The starting design was a 117-residue nanobody, modelled against an FxLYD domain-containing protein from Escherichia coli. It lay across the target's strands and reached onto a neighbouring loop.

Target sequence: ALAVGNSQIALSNLHVENTPSGTKAIVGYTENKSNSVVKNAYVKFNLLKDGVVIGQTIDTASNLEPGQKWKIQAFINTFNGSPDSFCTRPP

Starting nanobody: QVQLVESGGGLVQAGGSLRLSCAASGIDSDILEMAWYRQDPGKQRALVARIELYGMPEYDDSVKGRFTISRDNAKNTVHLQMNSLKPEDTAVYYCNALDSVTKKHYWGQGTQVTVSS

Predicted starting complex, target first:
């Protein structure tokens, strides 16, 4: 489950990209589907290799207005190799 | 201006303990990750332990069970409790912090840890 401050936060277009510095990040969008400002939004991910969790990452945003989208960039930093998949994780 | 200040390094006998501390100043936003790296002569810095904002600690296999990373989000401070130290733990240890807004990694100056046999 997503580790967001409100169940009305939607995620879309999640994928891994290379950043200009050469590191990788999970990128995508959150959207505030509610009628109120979300003061502190965050999204947490488990990073997996061959089905085993090998790391975690997070991104945050503040004051997300109703209907507003926020572009996620959650950097990947793991000890042993690169993950081959990711999933959202609860708070 | 962002500044990370490390402390707590030194000389210790094998089997002993040290507690490293790092305080980040000049970051007004959330710090997504705080981490400790080590550097051996002639090598690149290697990740030793990391802890995400609201996340579980993660460790290199060589230090699991001996080192504990923790963070105090109110003070933007990270610690590394180093127990059961071995001569191979000898290195310069660096603090690192990832700013949520700038998406930049900031580094401390490094603190020497020396473990004698």
């Amino acid at each position: 489950a997503l580790a967001v401050g409100n169940s009305q936060i939607a995620l879309s277009n999640l994928h891994v990209e290379n950043t200009p510095s050469g590191t990788k990040a999970i990128v995508g969008y959150t959207e505030n589907k509610s009628n109120s400002v979300v003061k502190n939004a965050y999204v947490k991910f488990n990073l997996l290799k061959d089905g085993v969790v090998i790391g975690q990452t997070i991104d945050t945003a503040s004051n997300l207005e109703p209907g507003q989208k926020w572009k996620i960039q959650a950097f990947i930093n793991t000890f042993n190799g690169s993950p081959d998949s990711f999933c959202t994780r609860p708070p | 201006q962002v500044q990370l200040v490390e402390s707590g390094g030194g000389l210790v006998q094998a089997g002993g303990s040290l507690r490293l501390s790092c305080a980040a100043s000049g970051i007004d936003s959330d710090i997504l990750e705080m981490a400790w790296y080590r550097q051996d002569p002639g090598k690149q810095r290697a990740l030793v332990a990391r802890i995400e904002l609201y996340g579980m600690p993660e460790y290199d296999d060589s230090v699991k069970g001996r080192f504990t990373i923790s963070r105090d989000n109110a003070k933007n401070t990270v610690h590394l409790q180093m127990n059961s130290l071995k001569p191979e733990d000898t290195a310069v240890y660096y603090c690192n912090a990832l700013d949520s807004v700038t998406k930049k990694h900031y580094w401390g100056q490094g603190t020497q840890v020396t473990v004698s046999s």

Residues are numbered sequentially along each chain, without an antibody numbering scheme. Nothing was tested at the bench: all structures and binding outcomes here were computed.

In CDR1, Leu32 rested on the target's Ile58, Asp59 and Thr60. In CDR2, Arg50 hydrogen-bonded to the target backbone at Gln56 and Asn77, while Glu52, Tyr54, Met56 and Glu58 lined the strands. CDR3 placed Leu98 on target Phe75 and Lys103 in a salt bridge with target Asp59. Framework residues Tyr37, Leu47 and Asp60 met the target loop at Asn77 and Phe79. Each step mutated the best nanobody so far, called the reference, and was compared with it.

The first step paired D30E with L53F, and the model predicted greatly impaired binding. Asp30 had only grazed target Thr60, and Leu53 had grazed Ile58 and Thr60. The variant could not be placed with confidence, and such faint original contacts do not explain why.

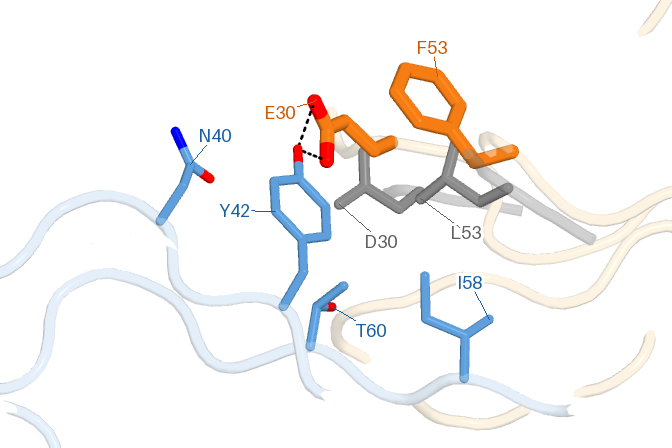
D30E and L53F near target Asn40, Tyr42, Ile58 and Thr60, with old side chains in gray, new ones in orange and target residues in blue. Only one of the repeated predictions is pictured each time, with dashes for its possible hydrogen bonds; the description keeps to bonds found in a majority of the models.

With E52W and Y54V, predicted binding improved. Trp52 lay on target Thr57 and Ile58 as glutamate had, but its broad ring plausibly suited that uncharged patch better than a carboxylate. Val54 gave up tyrosine's contacts with target Tyr42 and Lys44 and just brushed Ile58. The binder's Met56 settled onto target Lys44 and Ile58, while its Glu33 and Glu58 lost hydrogen bonds. Both mutations entered the reference.

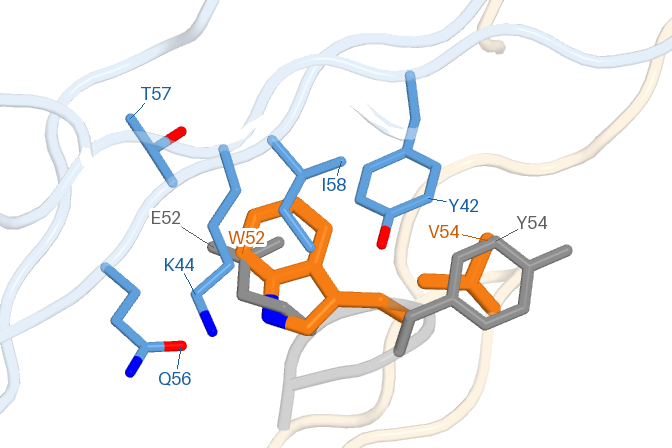
E52W and Y54V beside target Tyr42, Lys44, Gln56, Thr57 and Ile58.

The L32I and K103L variant was expected to bind far less strongly, and it had no reliable pose. Leucine at 103 could not keep lysine's salt bridge to target Asp59. Isoleucine, which branches closer to the backbone, may also have fitted target Ile58 and Thr60 less well than Leu32 did.

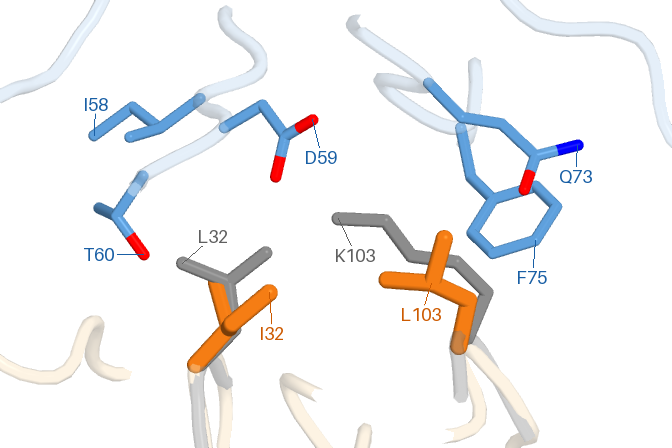
L32I and K103L laid onto the reference pose, with target Ile58, Asp59, Thr60, Gln73 and Phe75.

R50D with L98G came out as strongly affinity-reducing in the prediction, again without a trustworthy pose. Short, acidic aspartate was unlikely to replace arginine's hydrogen bonds to the target backbone, and glycine left no side chain to cover target Phe75.

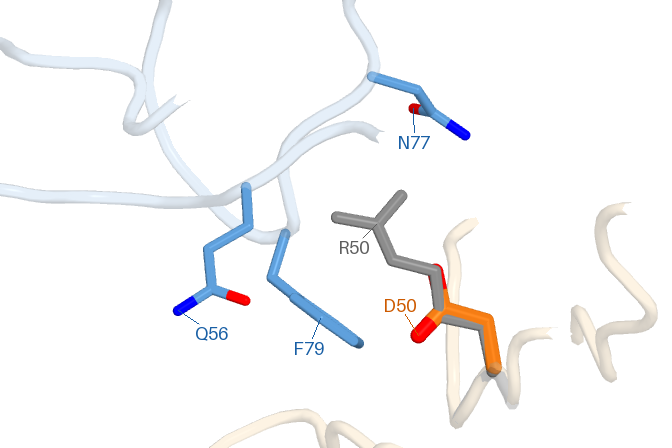
R50D laid onto the reference pose, with target Gln56, Asn77 and Phe79.

For Y59V and S100E, the model returned essentially unaltered binding. Valine skimmed target Phe79 just as tyrosine had. Glu100 turned serine's glancing contact with target Thr60 into packing and a hydrogen bond, yet the pair brought no net gain, and neither mutation was kept.

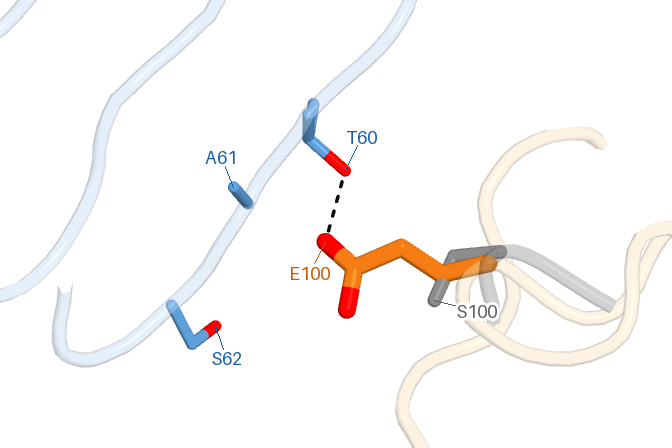
S100E next to target Thr60, Ala61 and Ser62.

When V54Y was combined with H105E, computed binding suffered. The restored tyrosine leaned on target Tyr42 and Thr60, but the binder's Met56 left target Ile58 and its Arg50 lost the bond to Gln56. The larger ring may have unsettled CDR2, although Glu105 also gave up histidine's light touch on target Phe75.

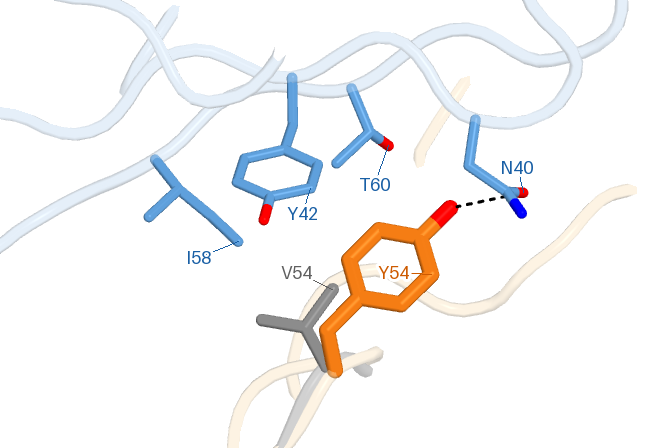
V54Y among target Asn40, Tyr42, Ile58 and Thr60.

The variant carrying D30R and Y59R was predicted to bind more strongly. Asp30 had no stable partner in the reference, whereas the longer arginine reached target Asn40 and hydrogen-bonded to it. Arg59, like tyrosine, only skimmed target Phe79. The new bond is the visible explanation, though the two mutations were not separated. Both were carried into the new reference.

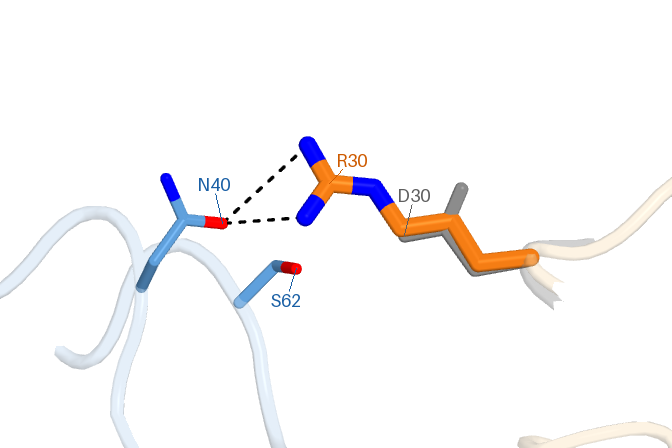
D30R with target Asn40 and Ser62.

L32N and W52F together meant a steep fall in modelled affinity. Asn32 traded leucine's packing for hydrogen bonds to target Asp59 and Thr60, no longer covering Ile58. Phe52 kept tryptophan's partners and added target Gln56, but the binder's Arg50 lost its bond there. The new polar contacts may have been poor payment for lost hydrophobic surface.

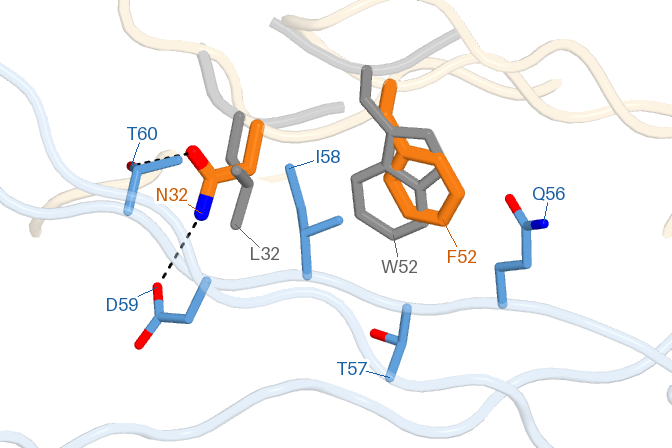
L32N and W52F along target Gln56 to Thr60.

The model's verdict on L98F and K103R was severely impaired binding. Phe98 still met target Phe75, and Arg103 kept the salt bridge to Asp59. However, Arg103 exchanged lysine's packing on target Gln73 and Phe75 for a hydrogen bond to the Gln73 backbone, and the binder's Leu32 slipped off Thr60. This corner may have had little room for bulkier side chains.

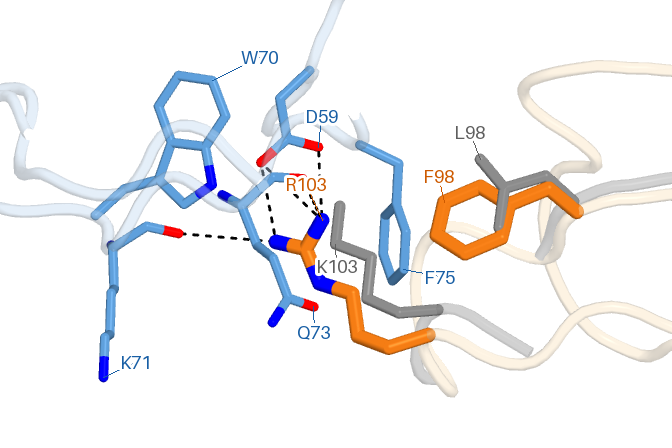
L98F and K103R near target Asp59, Gln73 and Phe75.

In the case of R30Q and W52S, predicted binding declined. Gln30 came near target Asn40 without arginine's hydrogen bond, and little Ser52 scarcely reached target Ile58. The binder's Met56 also left target Lys44. Its Glu58 gained contacts with target Gly55 and Gln56, apparently too little to compensate.

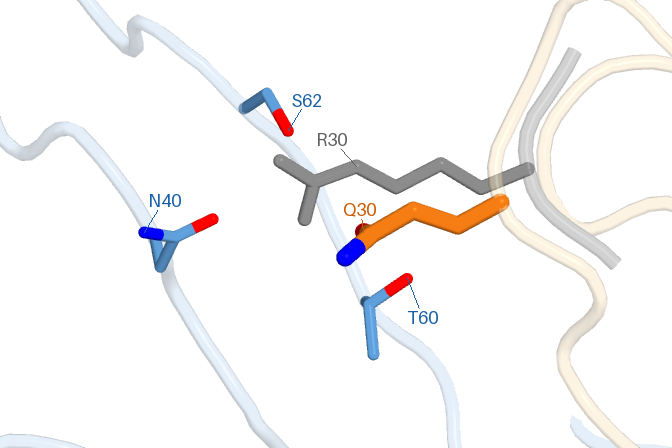
R30Q near target Asn40, Thr60 and Ser62.

The W52V and H105V variant was expected to bind much more weakly. Val52 touched target Gln56 instead of Thr57 and Ile58, Val105 lost histidine's faint contact with Phe75, and the binder's Met56 again came off Lys44. Hydrophobicity at 52 seemed insufficient without tryptophan's size.

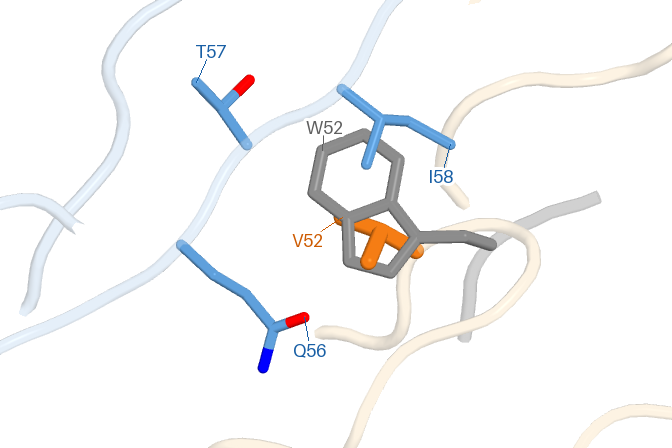
W52V beside target Gln56, Thr57 and Ile58.

R30S with E58N was sharply affinity-reducing in the model. Ser30 made no lasting contact, so the bond to target Asn40 was gone. Asn58 stayed on target Phe79 but lost glutamate's packing and hydrogen bond at Gln56, where the binder's Arg50 also let go. Both replacements may simply have been too short.

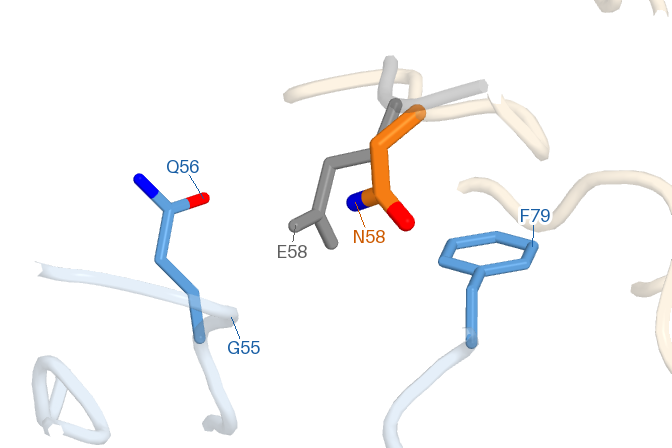
E58N with target Gly55, Gln56 and Phe79.

For R30E and M56P, the calculation gave impaired binding. Neither new residue held on to the target. Glu30 lost arginine's bond to target Asn40, and proline's compact ring presumably could not reach Lys44 and Ile58 as flexible methionine had.

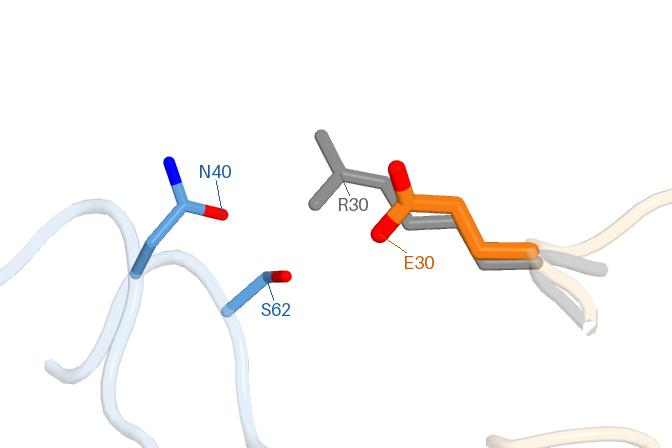
R30E near target Asn40 and Ser62.

As for V54T and R59P, modelled binding weakened. Val54 had by now settled on target Tyr42, and threonine did the same; proline skimmed Phe79 as arginine had. The losses lay elsewhere, between binder Arg50 and target Gln56, and between binder Met56 and target Lys44. Proline's backbone constraint or threonine's polarity may have shifted CDR2.

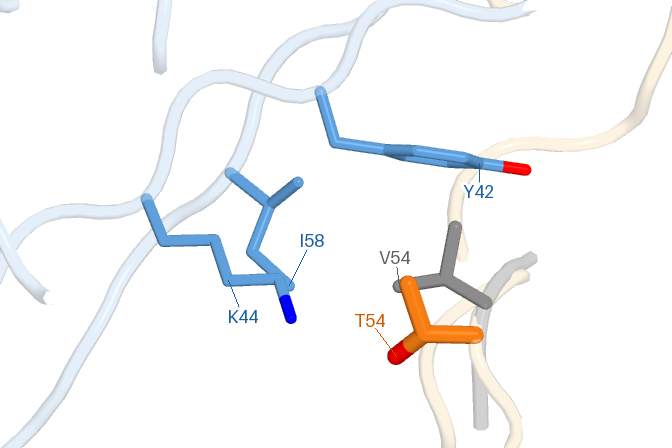
V54T beside target Tyr42, Lys44 and Ile58.

The R30K and R50Y variant was predicted to bind far less strongly and yielded no dependable pose. Lysine preserved the charge at 30, though not arginine's forked hydrogen-bonding tip. Rigid tyrosine at 50 seemed ill suited to bridging the target backbone at Gln56 and Asn77.

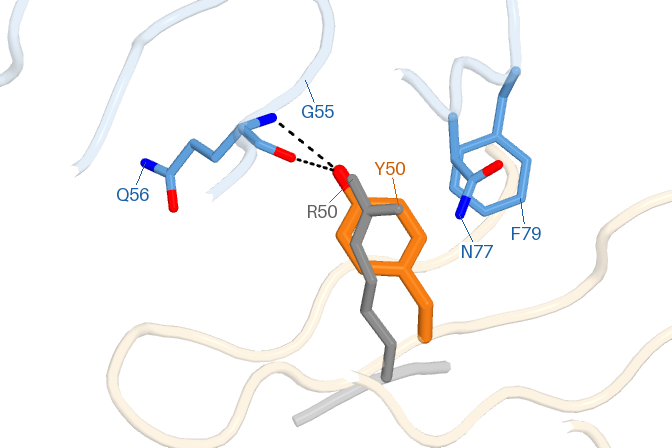
R50Y with target Gly55, Gln56, Asn77 and Phe79.

W52F with E58N brought a large drop in computed affinity. Phe52 still covered target Thr57 and Ile58 and added Gln56, while Asn58 again kept Phe79 but lost Gln56. That repeated loss suggests glutamate's reach mattered, although the smaller ring at 52 may have contributed.

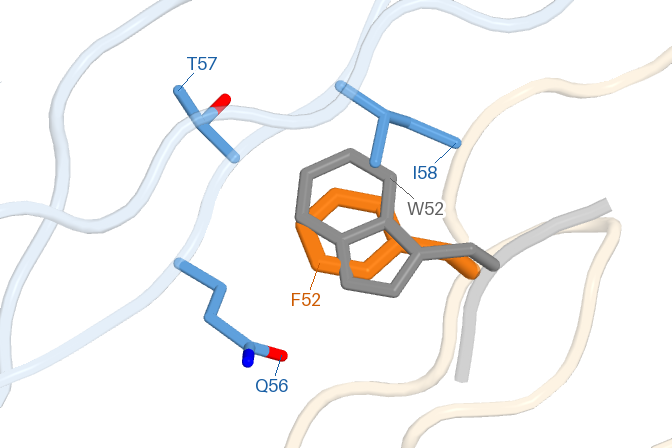
W52F over target Gln56, Thr57 and Ile58.

Given R50P and W52F, the model forecast badly impaired binding and could not settle on a pose. Proline had no way to donate arginine's hydrogen bonds and may have distorted the binder's strand. Phe52 had allowed a pose in other pairings, which points toward position 50.

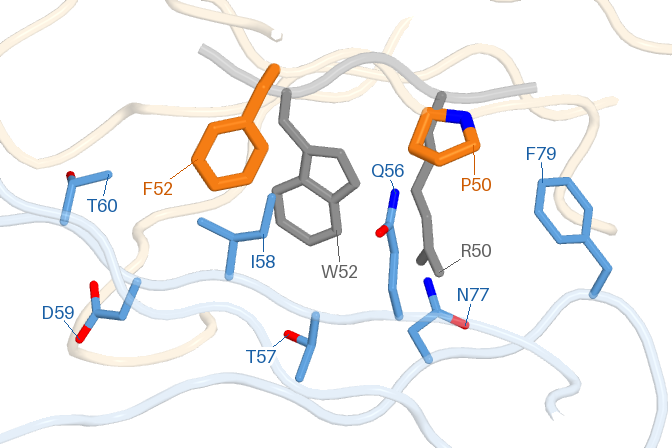
R50P and W52F laid onto the reference pose, with target Gln56 to Thr60, Asn77 and Phe79.

With W52Y and R59T, predicted binding suffered. Tyr52 stayed on target Ile58 and hydrogen-bonded to the Gln56 backbone, but gave up tryptophan's packing on Thr57. Thr59 remained marginal at target Phe79. The new bond may not have made up for the narrower ring.

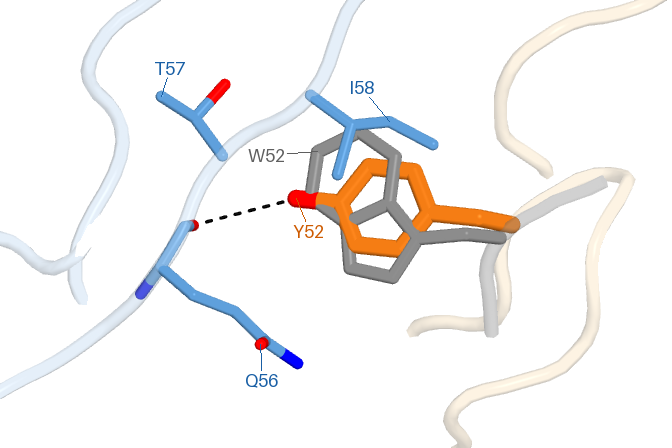
W52Y against target Gln56, Thr57 and Ile58.

The best design overall was the reference carrying E52W, Y54V, D30R and Y59R. It was predicted to bind far better than the start, with moderate confidence in its modelled interface.

Final nanobody: QVQLVESGGGLVQAGGSLRLSCAASGIDSRILEMAWYRQDPGKQRALVARIWLVGMPERDDSVKGRFTISRDNAKNTVHLQMNSLKPEDTAVYYCNALDSVTKKHYWGQGTQVTVSS

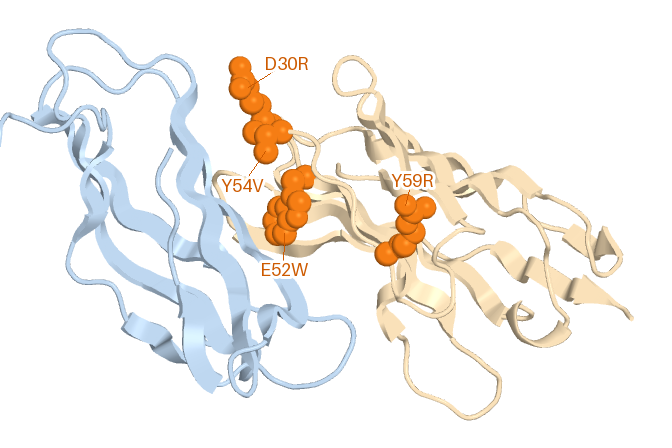
The final complex, with the target in pale blue, the binder in pale orange and side chains that differ from the start as orange spheres.

Because mutations came in pairs, individual preferences remain inferences. The predictions favored hydrophobic cover over the target's strands: binder Trp52 on Thr57 and Ile58, Leu32 on Ile58 through Thr60, Met56 on Lys44 and Ile58, a compact Val54 on Tyr42, and Leu98 on Phe75. Around these they favored long, charged side chains: binder Arg50 to the backbone at Gln56 and Asn77, Glu58 to Gln56, Lys103 to Asp59, and Arg30 to Asn40. Framework contacts with the target loop persisted but were never varied, and binder Arg59 had no clear contact role.

Above all, the predictions argued against replacing the binder's Arg50, since every such variant lacked a credible pose. They also disfavored shrinking Trp52, shortening Glu58, exchanging Arg30 and putting proline in CDR2. Even conservative swaps at binder positions 32, 98 and 103 appeared only in much poorer models, and an added hydrogen bond was no guarantee of better predicted binding, especially where packing was lost.